# Fitting a minibinder to inorganic pyrophosphatase

The starting design is a 63-residue minibinder that lays two helices and an N-terminal loop against inorganic pyrophosphatase from Leifsonia xyli subsp. xyli. All structures and binding outcomes here are computed predictions, and none comes from an experiment.

Target sequence: MTAYDVVIEIPKGSRNKYEVDHETGRVYLDRVLFTAFVYPADYGFFENTLGDDGDPLDVLVLLEYPVFPGVGIKVRPVGVLKMSDEAGGDAKIIAVQHKDPRWQHIQDVNDIPEYTRKEIEHFFARYKDLEPGKFVTIEGWGDAAEAEKIVQAGFANLEAQGH

Starting design: QSIDPFTPEEYREIREMWQEALAAGDGELSRRIRRLKRRADLDGPGSAAAREMKALLARWRAQ

On binder helix 1, Trp18 rests against the target loop containing Leu50, Asp52, Asp53 and Gly54. On helix 2, Ser30 and Arg34 hydrogen-bond to target Gln161, Lys37 pairs with target Asp55, and Arg35 and Arg38 pair with target Glu23. In the binder's loop, Asp4 forms salt bridges with target Arg31 and Lys134.

Each variant is made from, and compared with, the best design so far, called the working design. Mutations are always in the binder.

## The two helix faces

What happens when tryptophan 18 goes to phenylalanine and arginine 38 to glutamine?

Prediction: The variant is expected to bind more tightly and becomes the working design. Phe18 covers the same target residues as Trp18. Gln38 gives up the salt bridge to target Glu23 but hydrogen-bonds to target Glu19 and the backbone of Val20 and His22. An amide both donates and accepts hydrogen bonds, which may suit this stretch, although neither mutation is tested alone.

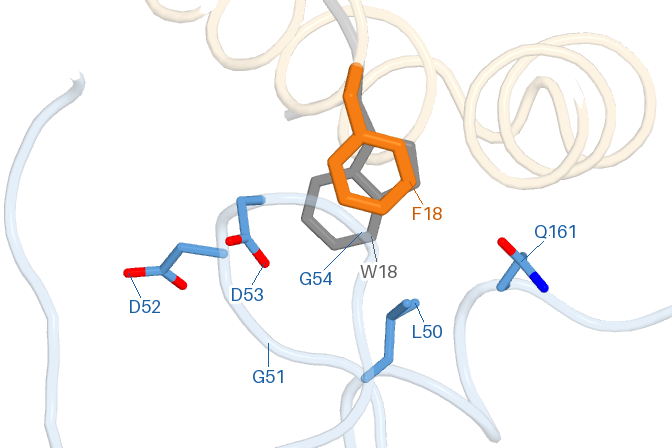
Tryptophan 18 (gray) to phenylalanine (orange), with target Leu50 through Gly54 and Gln161 in blue. In every panel, a dashed line is a polar contact in that particular model; the text goes by what most predictions agree on, which may be fewer bonds.

How does serine 30 to tyrosine fare?

Prediction: The calculation disfavors it. The ring lies against target Leu50 and Gln161, but serine's hydrogen bond to Gln161 disappears, as do salt bridges from binder Arg35 and Lys37. A small polar side chain seems to fit better, and Ser30 stays.

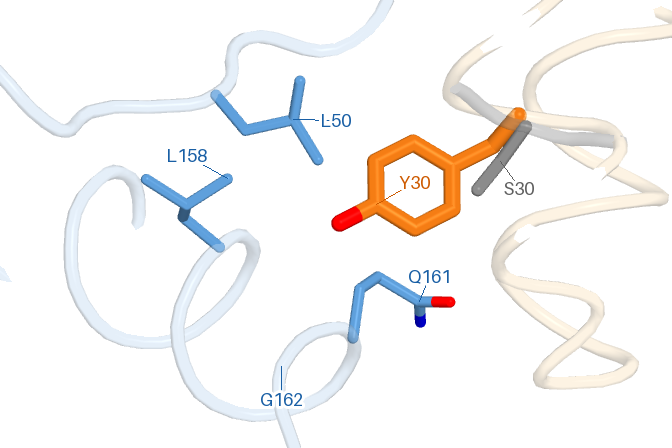
Serine 30 to tyrosine, with target Leu50, Leu158, Gln161 and Gly162.

## The N-terminal loop and the start of helix 2

What does aspartate 4 to glutamine do?

Prediction: Binding is modelled as weaker, so Asp4 remains. Glutamine removes a negative charge near target Glu131, but trades the salt bridges with target Arg31 and Lys134 for a hydrogen bond to Lys134. Attraction to this basic pair probably outweighs the nearby repulsion.

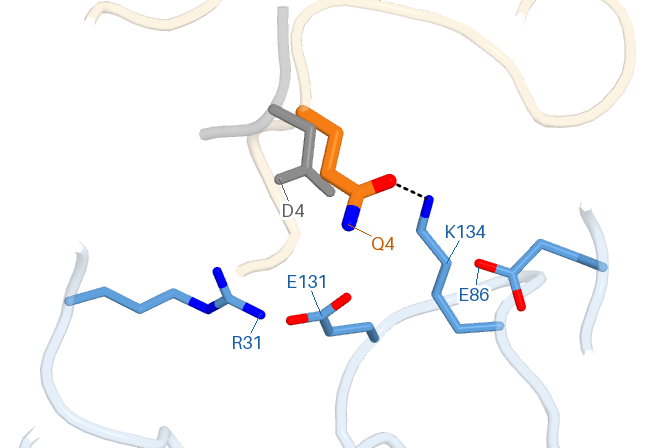
Aspartate 4 to glutamine, with target Arg31, Glu86, Glu131 and Lys134.

What follows from glycine 27 to glutamine?

Prediction: This variant is inferior by the score and is set aside. Glycine only grazes target Gln161, whereas glutamine leans on Gln161 and Gly162. However, binder Ser30 loses its hydrogen bond to Gln161, and binder Phe18 leaves target Leu50. The added side chain may disturb how its neighbors sit.

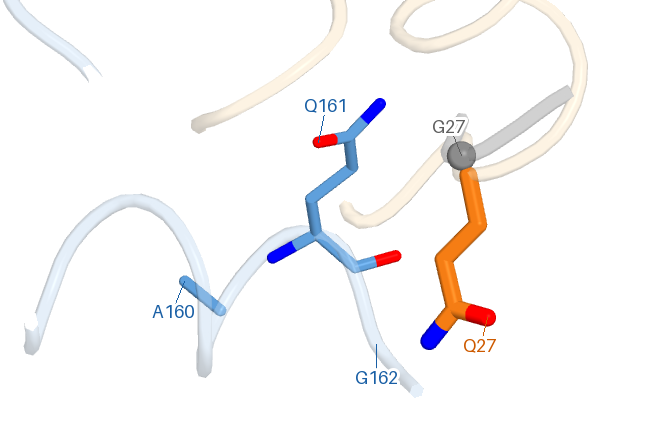
Glycine 27 to glutamine, with target Ala160, Gln161 and Gly162.

## The aromatic contact and the far end of helix 2

What about phenylalanine 18 to tryptophan together with aspartate 41 to lysine?

Prediction: The pair is predicted to improve binding, and both mutations are carried forward. Trp18 meets the same loop residues as Phe18, while binder Leu22 regains target Asn157 and Ala160. Asp41 only brushes target Asp30, and Lys41 only brushes target Asp30 and Asp55. A positive charge plausibly suits these acidic surroundings, but the credit cannot be divided between the mutations.

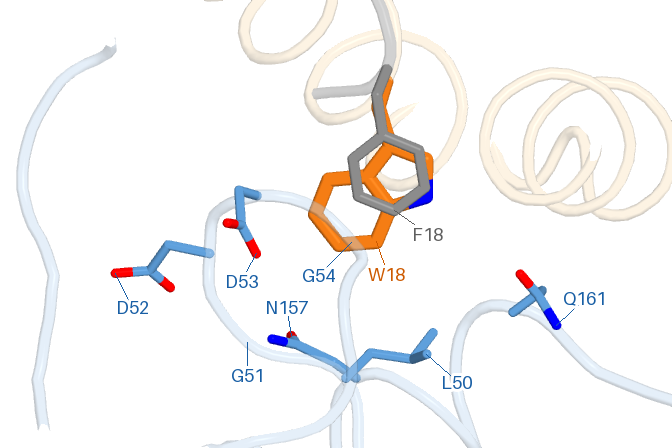
Phenylalanine 18 to tryptophan, with target Leu50 through Gly54, Asn157 and Gln161.

How do tryptophan 18 to phenylalanine and glutamine 38 to arginine act together?

Prediction: The variant is computed to bind far more weakly, and neither mutation is kept. Arg38 still hydrogen-bonds to target His22 but lacks glutamine's bonds to target Glu19 and the Val20 backbone. Phe18 keeps its loop contacts, yet binder Leu22 parts from target Asn157 and Ala160. Either loss could contribute.

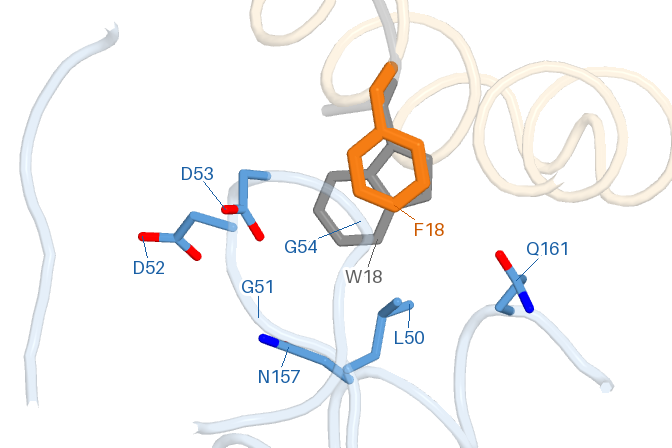
Tryptophan 18 to phenylalanine, with target Leu50 through Gly54, Asn157 and Gln161.

What is the effect of leucine 42 to tyrosine?

Prediction: It is expected to impair binding, so Leu42 stays. Leucine sits against target Glu19 and Tyr28, while tyrosine instead hydrogen-bonds to the backbone of target Val20 and Asp21. Binder Arg35 loses its salt bridges and binder Gln38 its bond to target Glu19, suggesting that the larger ring disrupts more than it adds.

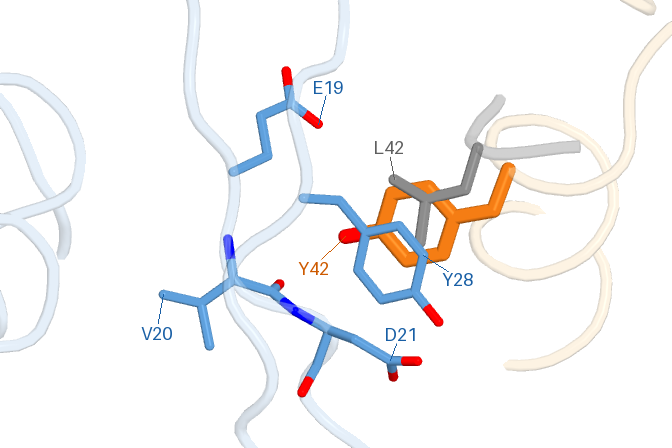
Leucine 42 to tyrosine, with target Glu19, Val20, Asp21 and Tyr28.

## The edges of the interface

What comes of isoleucine 3 to tryptophan with aspartate 4 to threonine?

Prediction: Computed binding is about the same, and the working design stands. Trp3 keeps isoleucine's contacts with target Arg31 and Phe34 and extends to Glu131 and Lys134. Thr4 scarcely reaches target Lys134, so that salt bridge is lost. The broader ring may offset the missing charge.

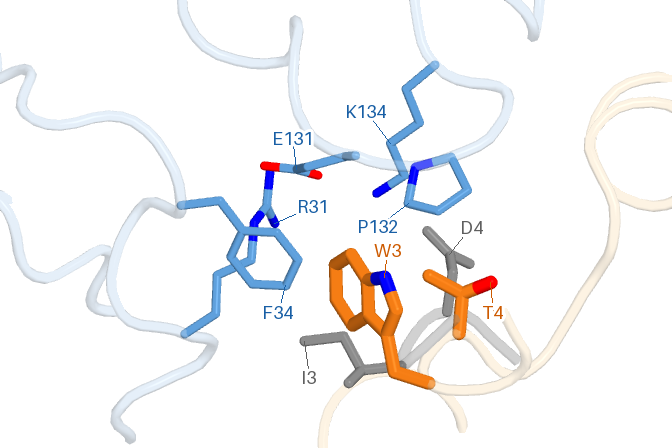
Isoleucine 3 to tryptophan and aspartate 4 to threonine, with target Arg31, Phe34, Glu131 and Lys134.

How does the design respond to tyrosine 11 to phenylalanine and arginine 31 to glutamine?

Prediction: The calculation has no clear preference, so neither is adopted. Position 11 largely withdraws from target Ala87. Binder Gln31 stays against target Gln161 but lacks arginine's contact with His163 and its hydrogen bond to the Gly162 backbone. Those interactions may matter little, or new contacts from binder Arg15 may compensate.

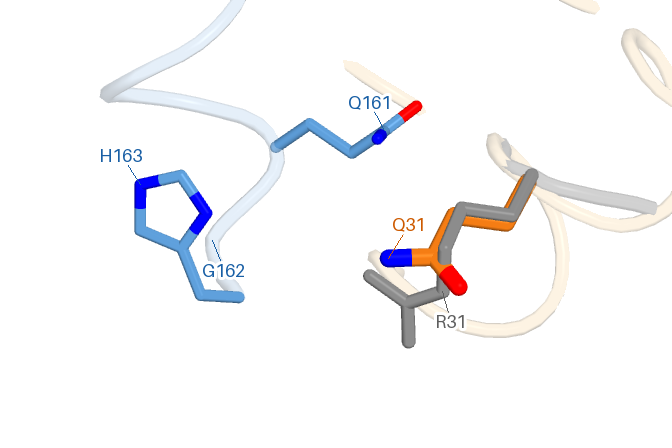
Binder arginine 31 to glutamine, with target Gln161, Gly162 and His163.

What does proline 8 to serine do?

Prediction: Modelled binding is essentially unchanged, and Pro8 is retained. Both side chains rest against target Glu86, so this contact does not appear to need proline's ring.

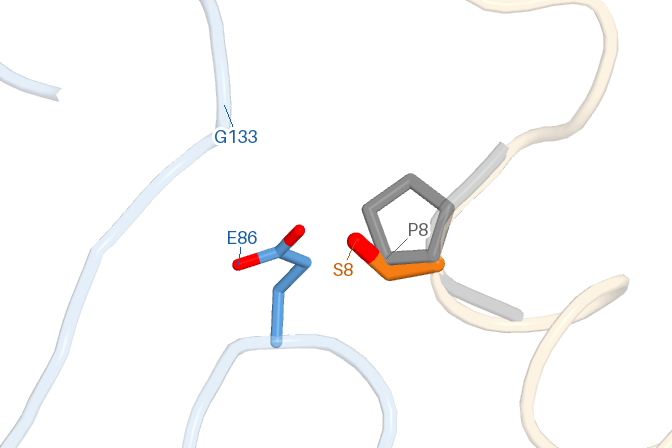
Proline 8 to serine, with target Glu86 and Gly133.

How does tyrosine 11 to leucine fare?

Prediction: The variant is superior by the score and becomes the working design. Leucine, like tyrosine, touches target Ala87, and a compact aliphatic group may fit alanine's methyl better. Farther away, binder Lys37 gains a salt bridge to target Asp53, and binder Arg31 bonds to the backbone of target His163. The local contact alone does not explain the gain.

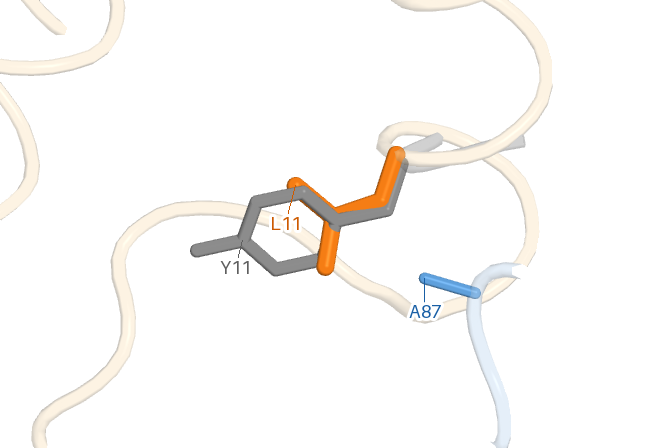
Tyrosine 11 to leucine, with target Ala87.

## Around the charged patches

What happens with aspartate 4 to tyrosine and tryptophan 18 to phenylalanine?

Prediction: The calculation strongly disfavors the pair, and it is dropped. Tyr4 hydrogen-bonds to target Arg31 and Glu131 but cannot form aspartate's salt bridges to target Arg31 and Lys134. Phe18 holds the same loop as Trp18, while binder Leu22 loses target Ala160. The lost charge and the smaller ring may both count.

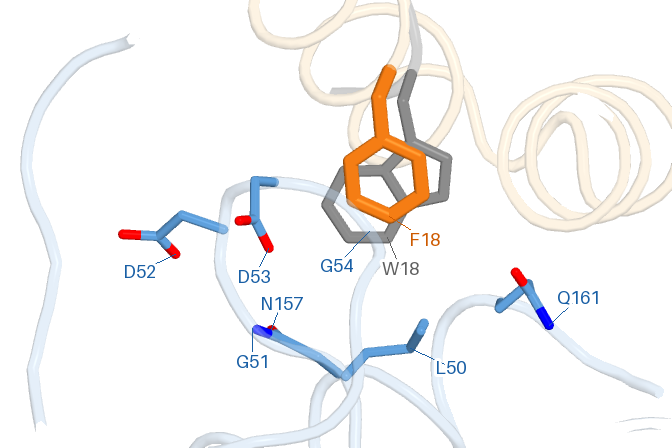
Tryptophan 18 to phenylalanine, beside target Leu50 through Gly54, Asn157 and Gln161.

What about glycine 27 to glutamine combined with lysine 37 to alanine?

Prediction: Much weaker binding is expected, so the working design is unchanged. Gln27 adds a hydrogen bond to the backbone of target Gln161, a residue glycine hardly meets. Ala37 makes no lasting contact, whereas lysine pairs with target Asp53 and Asp55. Since Gln27 alone carries a milder penalty in an earlier design, losing the lysine probably adds to the damage.

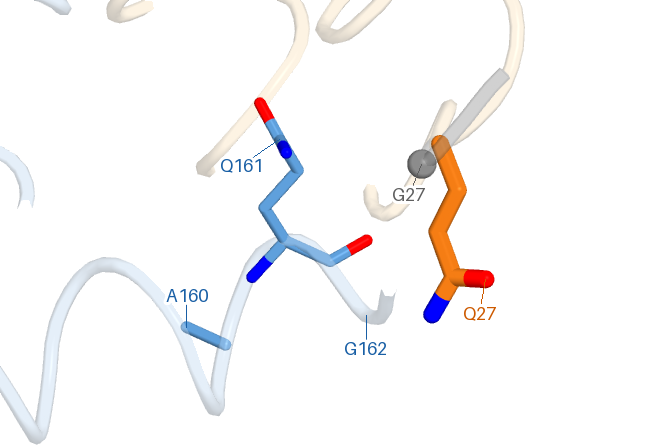
Glycine 27 to glutamine, beside target Ala160, Gln161 and Gly162.

What follows from leucine 11 to glutamate and glutamine 38 to arginine?

Prediction: Together they are predicted to impair binding, and neither is kept. Glu11 has little of leucine's contact with target Ala87. Arg38 forms a salt bridge to target Glu23 in place of glutamine's hydrogen bonds to target Glu19, Val20 and His22. This fits a preference for Gln38, though position 38 never changes alone.

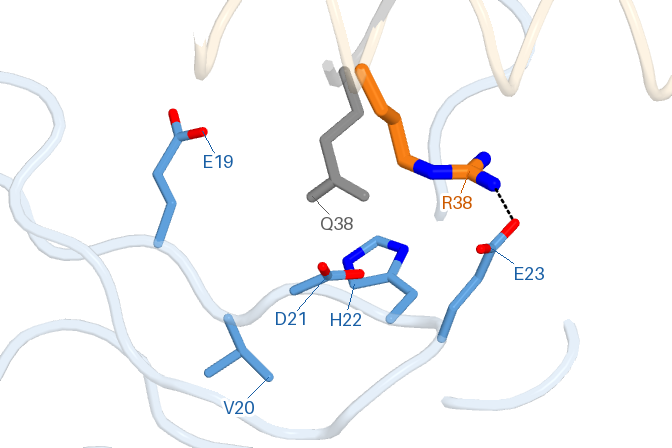
Glutamine 38 to arginine, with target Glu19 through Glu23.

## The whole interface

The best design carries tyrosine 11 to leucine, arginine 38 to glutamine and aspartate 41 to lysine. It is predicted to bind far more tightly than the starting design, and its interface is modelled with confidence. In this model, binder Lys41 forms salt bridges with target Glu19 and Asp30, despite lying near target Lys17.

Final design: QSIDPFTPEELREIREMWQEALAAGDGELSRRIRRLKQRAKLDGPGSAAAREMKALLARWRAQ

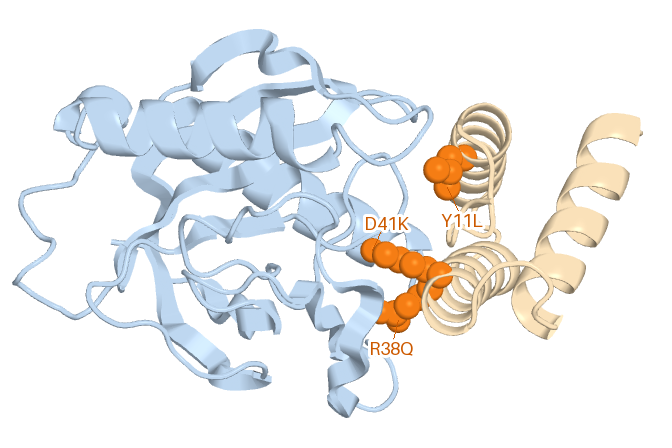
The final complex, with the target pale blue, the binder pale orange and the side chains that differ from the start as orange spheres.

Against this target, the predictions favor complementary charges: binder Lys37 and Lys41 facing acidic patches, and Asp4 facing target Arg31 and Lys134. They also favor designs with a neutral amide at binder position 38, hydrogen-bonding along target Glu19 to His22. For nonpolar contact, they prefer binder Leu11 on target Ala87, Leu42 on target Tyr28, and a large aromatic, probably tryptophan, at position 18. The evidence for positions 18, 37, 38 and 41 comes only from paired mutations. Binder Arg15 and Arg34 also hydrogen-bond to the target backbone, but no variant tests them.

The calculations argue against added bulk at binder positions 27, 30 and 42, where glycine, serine and leucine are preferred, and against removing the charge at 4 or 37 without compensation. New contacts tend not to be rewarded when they displace existing hydrogen bonds and salt bridges.